# Shaping a minibinder for RimM

The binder covers a surface of ribosome maturation factor RimM made of an exposed strand edge and neighbouring hydrophobic patches, fringed by acidic residues. All structures and outcomes here are computed, not measured.

Target: MTIESKDTLPADLVELGTVIDAYGIRGALKVRPFSDDPVALLKAKEVWIRHPRDPQTLKNYQVYTSRNHSGTILLELVGLNDRELVLSLKSAEILVSRKSFPSLSQDEYYWSDLIGLQVINQHQESFGKVTELMENGVQSVLVIEDDAKKQRLIPFVAPFILDVFLKDTDQPRIVVEWENDW

Starting binder: EKRRRRRRKYRKKPKKVKLLKPDEGANSEKKRRELRKLIKKFKKKGLTKEEWLEMLARLIKEFFRRQ

Backbone model:
Amino acid sequence: MTIESKDTLPADLVELGTVIDAYGIRGALKVRPFSDDPVALLKAKEVWIRHPRDPQTLKNYQVYTSRNHSGTILLELVGLNDRELVLSLKSAEILVSRKSFPSLSQDEYYWSDLIGLQVINQHQESFGKVTELMENGVQSVLVIEDDAKKQRLIPFVAPFILDVFLKDTDQPRIVVEWENDW
Amino acid sequence: EKRRRRRRKYRKKPKKVKLLKPDEGANSEKKRRELRKLIKKFKKKGLTKEEWLEMLARLIKEFFRRQ
């Protein structure tokens, strides 16, 4: 359903790609994504398009399908199925609200969401905060630093990671099974 | 300039990590105890940061064989 009242645009729109062509008789938009991993565009339920001939106007569309095609995204929009109209959108920007980005799966996290979290062990001993993540070729590893600048390197795997409580919870923290002297 | 900065920012979107969970097995608790013993042993050796990371990678690969 297209929202017709546009008095307030979302304040968090993010440009995710540009229209480079029409695809097919029914006029899917062929979009070049800006990101190497365009999950937000692939899973978007609605998009905004900044029309090249009227850059001050953003039009909202519901997404019928969004799929990969040879390094581009084929985007079919509800109510926009005229190939000539789609061709007129070449160079238009595709925007998606940051708040509508899909949640990651239960066990999947952005690095930025883990950095800054307090880390406590199974004995409620504080290890400080996550300062960064790094790779060791097999898994990601939390780099944790306390107020005394002592670092601990804990692999981000069960059974070492017991629970992750993100920053939108009452007590954001990572609970680990790790001894204080490890 | 602003458009270039926004595209560059989006192209550097933060990495993701998946919490690796080994499959449950008949001896999962035994494997956990063995892993803890090995960690204690290696912590006593005074490993460098690089050696510690390499040891962890080998231990996880050897004992869990999961993603």

In this 67-residue minibinder, positions 15 to 19 form backbone hydrogen bonds with target W111, Y109 and D107. Its first helix lies against target F160 and W182, and its second against target M134, V141 and L153. Each design alters the baseline, the best binder so far.

## Design 1

Q: What do R to P at position 11 and K to R at position 21 do to predicted affinity?

A: They raise it, and both carry forward. Loop position 11 has no steady target contact either way. Binder R21 keeps the salt bridge to target D107 but leaves A158. Binder K16 gains a backbone hydrogen bond to target W111, and binder V17 reaches target L133, suggesting a better-seated strand. Neither substitution can take sole credit.

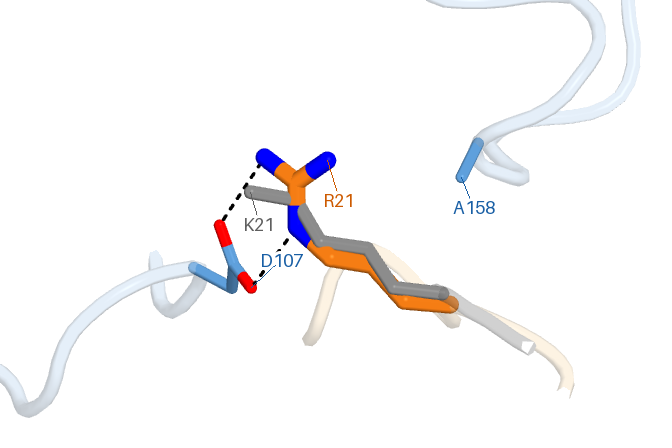
K to R at position 21, with the old side chain gray, the new orange, and target D107 and A158 blue. The close-ups each come from a single predicted structure, whose polar contacts are dashed; the text goes by what most predictions agree on, which may be fewer bonds.

## Design 2

Q: Do K to R at position 16 and R to L at position 21 help or hurt?

A: They hurt predicted binding and are dropped. On the binder's strand, R16 gains salt bridges to target D37 and E108 but leaves L104 and W111. Uncharged binder L21 cannot keep the salt bridge to target D107. The losses may outweigh the gains.

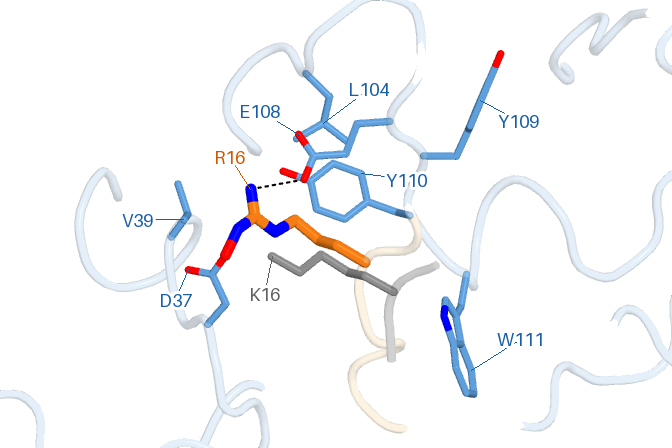
K to R at position 16, near target D37, E108 and Y110.

## Design 3

Q: Do R to K at position 6 and K to E at position 44 affect binding?

A: They don't appear to in the prediction, so the baseline stays. Neither position, in the binder's opening loop and first helix respectively, steadily touches the target before or after.

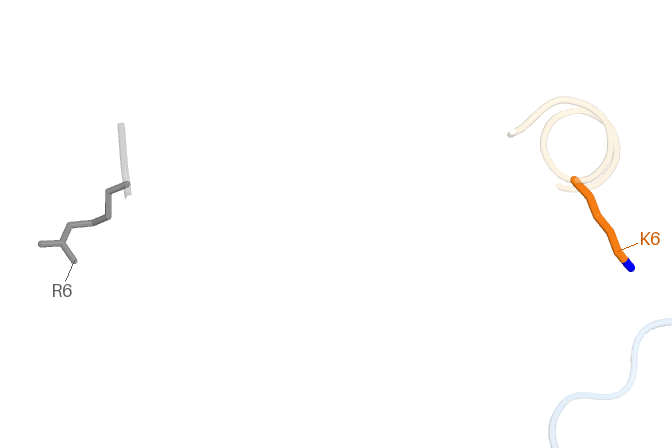
R to K at position 6, with the old binder overlaid on the new pose and no target residue nearby.

## Design 4

Q: With P to G at position 14 and L to I at position 19, is binding worse than the baseline's?

A: No, it is predicted to be comparable, and the baseline stays. Binder G14 only grazes target Y110, where proline rested. Binder I19 keeps leucine's hydrophobic contacts with target F156, V157 and I161 and adds Y109 and A158, without evident net benefit.

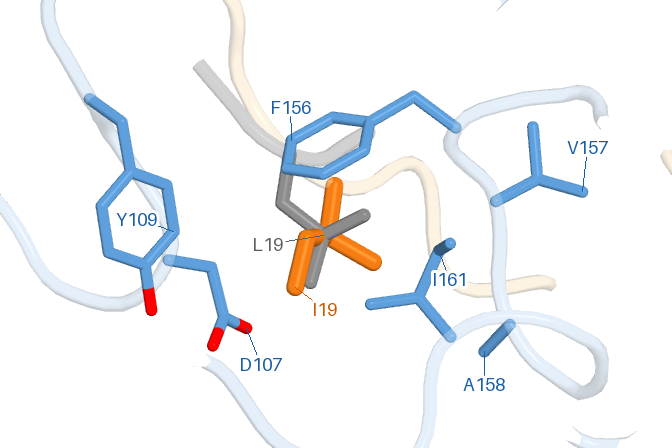
L to I at position 19, among target Y109, F156, V157 and I161.

## Design 5

Q: Is binding increased, decreased or unchanged by K to Y at both positions 13 and 15?

A: Increased, as modelled, and both loop tyrosines carry forward. Binder Y13 reaches target S35, whereas lysine had no steady partner. Binder Y15 keeps the backbone pairing and contact with target W111. Binder L20 also gains a backbone hydrogen bond with target F156, so the benefit may be partly indirect.

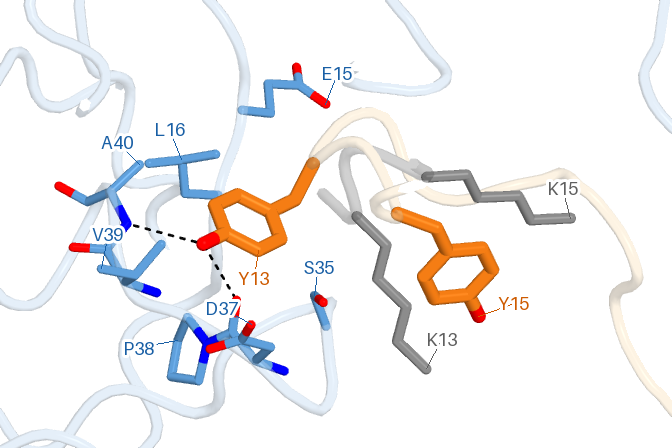
K to Y at positions 13 and 15, with target L16, S35 and D37.

## Design 6

Q: Does a binder with K to W at position 16, K to L at position 49 and F to I at position 64 at least match the baseline?

A: No, its predicted binding falls far short. Binder W16 adds contact with target E108. On the binder's second helix, L49 loses target M134 while I64 retains target P159. Binder V17 also slips off target Y109. These modest shifts do not explain so large a drop.

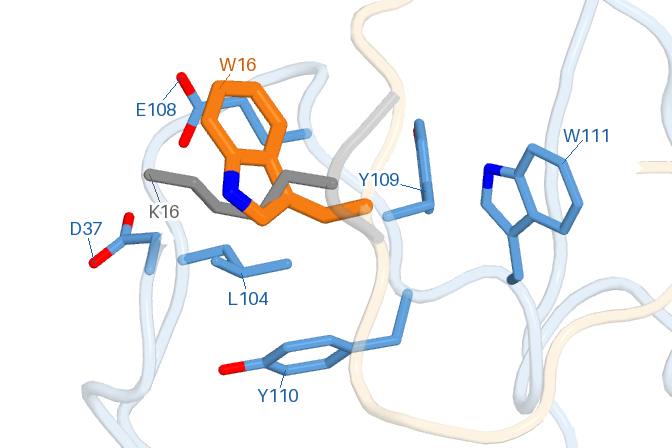
K to W at position 16, near target L104, E108 and Y110.

## Design 7

Q: What happens to affinity with K to Y at position 16, K to R at position 43 and L to F at position 53?

A: It is predicted to stay about level, so none is kept. Binder Y16 gains a hydrogen bond to target D37, and binder R43 to the backbone of target W182. Binder F53 covers leucine's hydrophobic patch but loses the backbone hydrogen bond to target N136. Gains and losses may cancel.

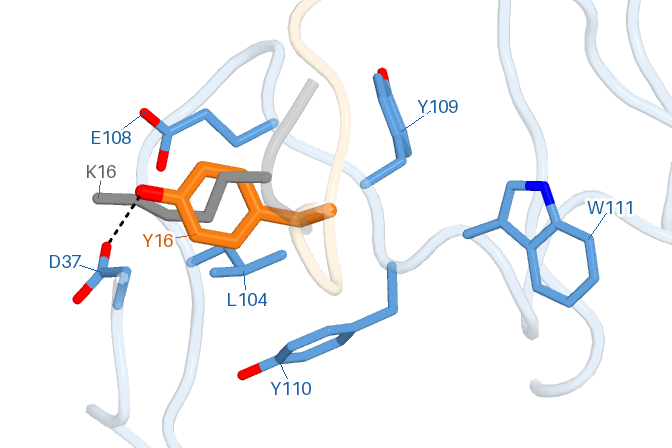
K to Y at position 16, near target D37, L104 and Y110.

## Design 8

Q: Do Y to N at position 10, L to W at position 19 and L to K at position 56 help or hurt?

A: They hurt predicted binding greatly and are dropped. The binder cannot be placed reliably, so its new contacts are unknown. Tryptophan may be too bulky beside target F156 and I161, and lysine brings charge where leucine met target P155. Binder Y10's ring, which lay against target W111, is also gone.

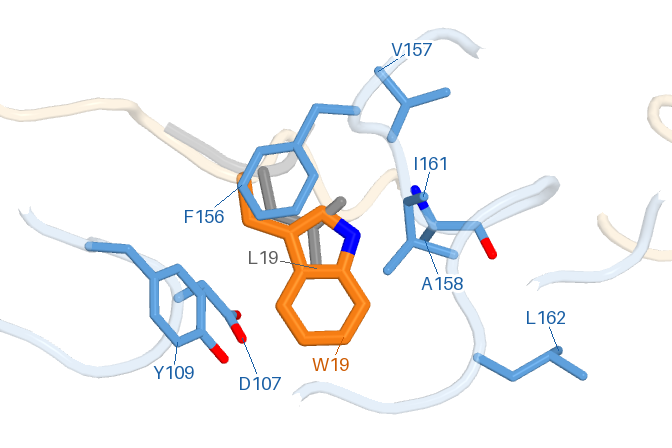
L to W at position 19, with target F156, V157 and I161.

## Design 9

Q: Tell me whether V to I at position 17, A to R at position 57 and I to R at position 60 affect binding.

A: They seem to: predicted binding weakens, and the baseline stays. Binder I17 keeps its backbone pairing, but its side chain trades target Y109 for W111. Binder R57 retains alanine's partners. Binder R60 leaves target Q139 and F160 to hydrogen-bond with the V138 backbone, possibly sacrificing useful hydrophobic contact.

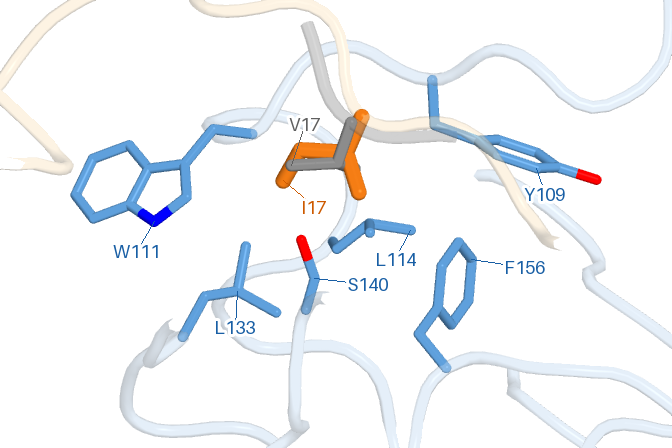
V to I at position 17, among target Y109, W111, L133 and F156.

## Design 10

Q: Is binding worse with V to L at position 17, L to D at position 19 and L to V at position 53?

A: Yes, it is predicted to be far worse, and none is kept. No reliable placement emerges. Burying aspartate's charge against target F156, V157 and I161 is a plausible cause, though the other substitutions also reshape hydrophobic interface residues.

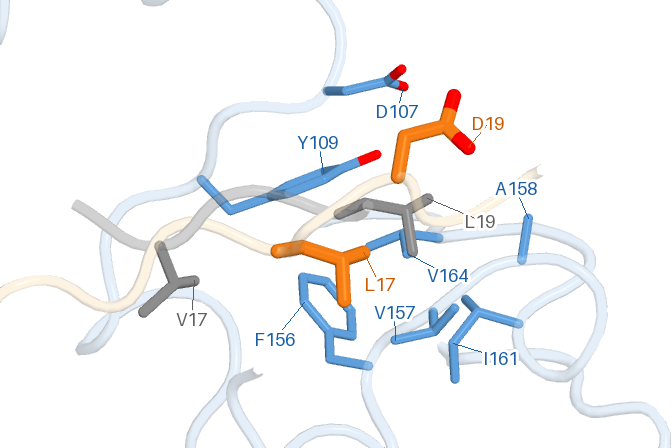
V to L at position 17 and L to D at position 19, overlaid on the earlier pose beside target Y109, F156 and I161.

## Design 11

Q: Classify the joint effect on binding of Y to E at position 13, L to V at position 19 and R to M at position 36.

A: Predicted binding is decreased, so the baseline stays. Binder E13 still meets target S35, and binder V19 keeps leucine's partners with less bulk. On the first helix, binder M36 gains target P159 and F160 but loses salt bridges to E177 and E179. Any of these substitutions could contribute.

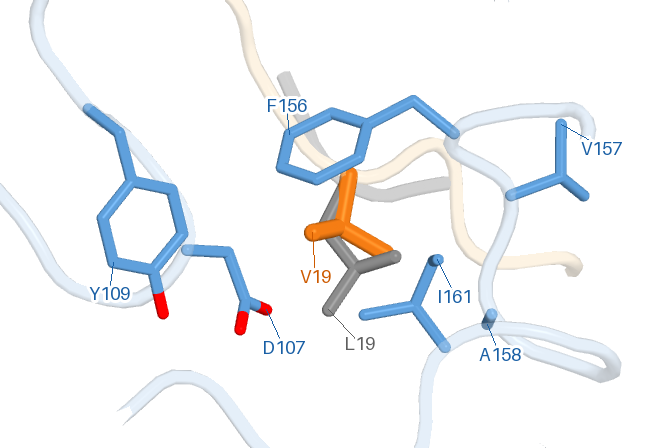
L to V at position 19, among target F156, V157 and I161.

## Design 12

Q: With the baseline as the bar, does the variant with L to I at position 19 and W to F at position 52 clear it?

A: No, its modelled binding falls short. On the second helix, binder F52 still meets target W178 but leaves L153, lacking the ring NH that bonded to that residue's backbone. Binder I19 was tolerated in design 4, making the lost tryptophan the likelier cause.

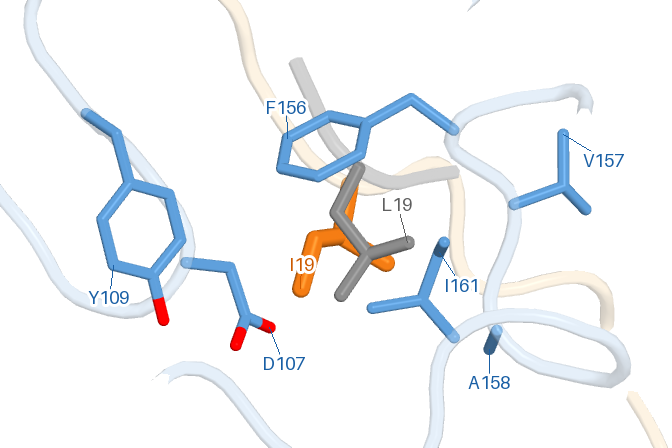
L to I at position 19, near target D107, F156 and I161.

## Design 13

Q: What do Y to H at position 10 and K to E at position 18 do to affinity?

A: They leave predicted affinity about the same, and neither is kept. Binder H10 loses tyrosine's contact with target W111. Strand position 18 only brushes target D107 and F156 either way, perhaps explaining why charge reversal is tolerated.

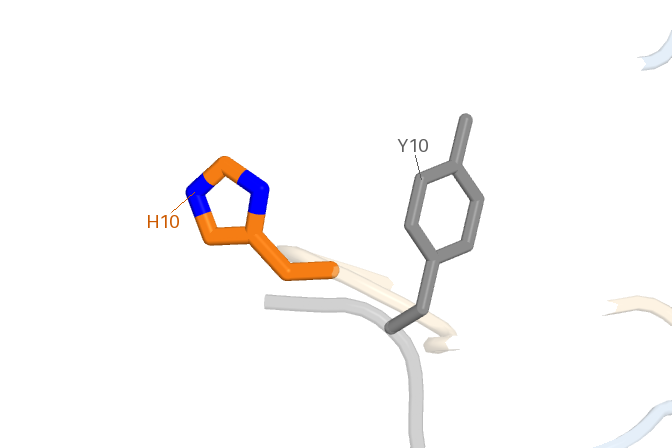
Y to H at position 10, with the old binder overlaid on the new pose and no target residue nearby.

## Design 14

Q: Do Y to I at position 10, L to I at position 20 and R to E at position 36 help or hurt?

A: They hurt computed binding and are dropped. Binder I10 loses target W111, and binder I20 keeps its backbone bonds but leaves target Q139. Binder E36 gives up arginine's salt bridges and sets a negative charge near target E177, where repulsion may add to the cost.

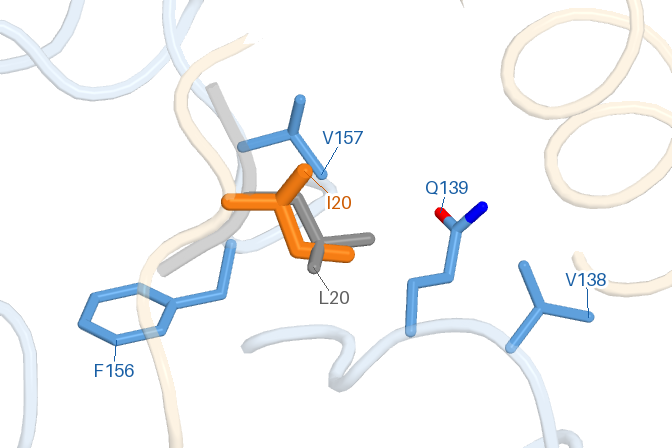
L to I at position 20, near target Q139, F156 and V157.

## Design 15

Q: Is binding affected by L to I at position 19, R to Y at position 32 and K to F at position 43?

A: It seems so: predicted binding weakens, and the baseline stays. Binder I19 behaves as before. On the first helix, binder Y32 adds target F160 and a hydrogen bond to E177, while binder F43 stays against target W182. These contacts do not explain the decline.

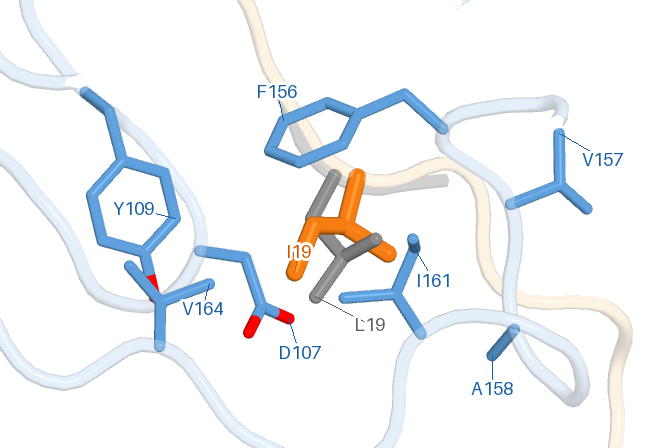
L to I at position 19, near target Y109, F156 and I161.

## Design 16

Q: Is binding worse than the baseline's with K to D at position 12, K to L at position 31 and L to M at position 35?

A: No, it is predicted to be far better, and all three carry forward. Loop position 12 remains without a steady partner. On the first helix, binder L31 settles against target P159 and F160, where lysine made no lasting contact. Binder M35 keeps target F160 and adds W178, while the salt bridge to target E177 passes from binder R36 to R32. Broader hydrophobic coverage plausibly helps, though no substitution is tested alone.

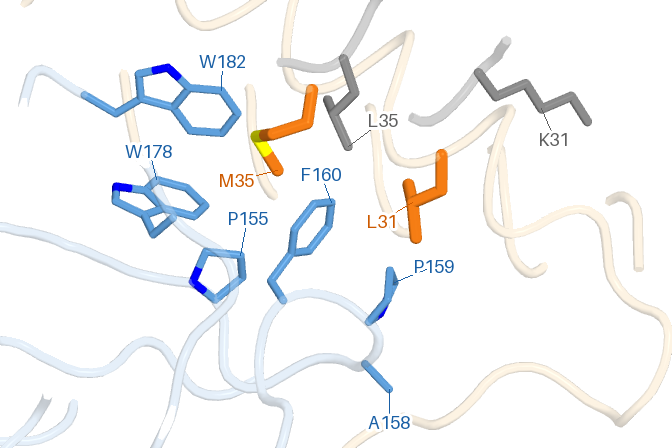
K to L at position 31 and L to M at position 35, beside target P159, F160 and W178.

## Design 17

Q: Is binding increased, decreased or unchanged by S to Q at position 28, I to L at position 39 and K to Q at position 43?

A: Decreased in the prediction, so these first-helix substitutions are dropped. Binder Q28 still only skims target P159, and binder L39 retains target W178 and W182. Binder Q43 trades a salt bridge with target D181 for a hydrogen bond to its backbone. That trade, or contacts lost at binder K49, W52 and L53, may be responsible.

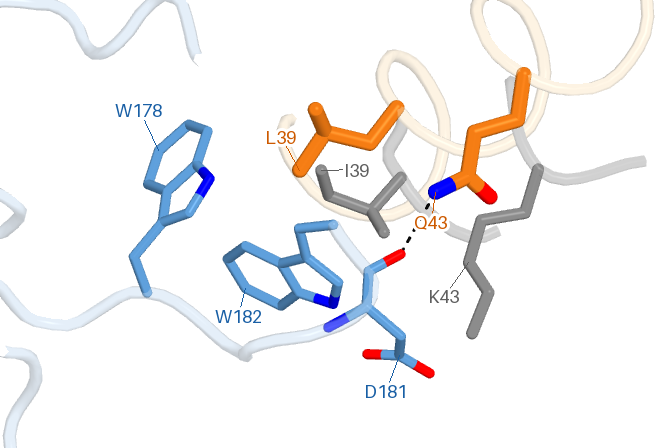
I to L at position 39 and K to Q at position 43, beside target W178, D181 and W182.

## Design 18

Q: Does the variant with K to E at position 18 and R to V at position 36 bind at least as well as the baseline?

A: No, it is predicted to fall short. Binder E18 remains peripheral and was tolerated in design 13, which points toward position 36. Yet valine touches target W182 as arginine did, so the contacts leave the reason open.

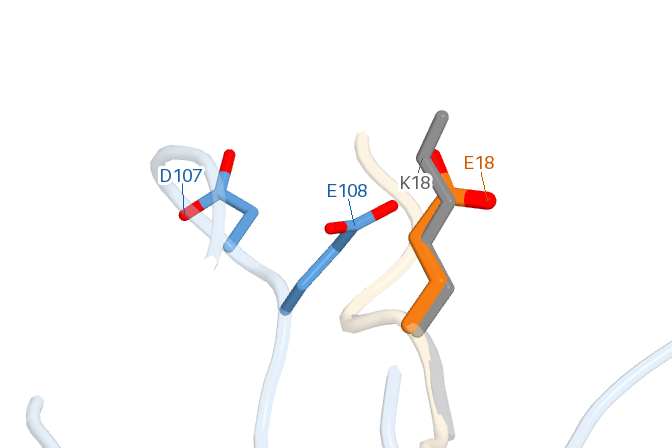
K to E at position 18, near target D107 and E108.

## What the predictions favor

Design 16 is best overall, with predicted binding far better than the starting binder's. It combines the substitutions from designs 1, 5 and 16.

Final binder: EKRRRRRRKYPDYPYKVKLLRPDEGANSEKLRREMRKLIKKFKKKGLTKEEWLEMLARLIKEFFRRQ

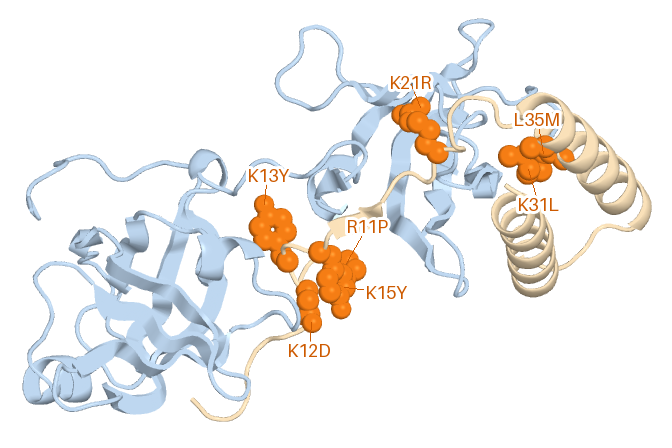
The final complex, with the target pale blue, the binder pale orange and substituted side chains as orange spheres.

The predictions favor backbone pairing along the target's strand edge, with compact hydrophobic side chains at binder V17, L19 and L20 around target F156 and V157. Tyrosines at binder positions 13 and 15 are favored as a pair, with Y13 finally nestling among target V14, R98, F101 and S112.

On the helices, they favor hydrophobic binder L31, M35 and I39 across target P159, F160, W178 and W182. Binder W52 supplies both a ring and a hydrogen bond at target L153, and nonpolar binder L53, L56 and I60 continue that face. At the rim, positively charged binder R21, R32 and K43 complement target D107, E177 and D181.

The predictions argue against charge or great bulk at binder position 19, charge at 56 or 60, and replacing binder W52 or R36. Each warning is an inference from substitutions made in groups.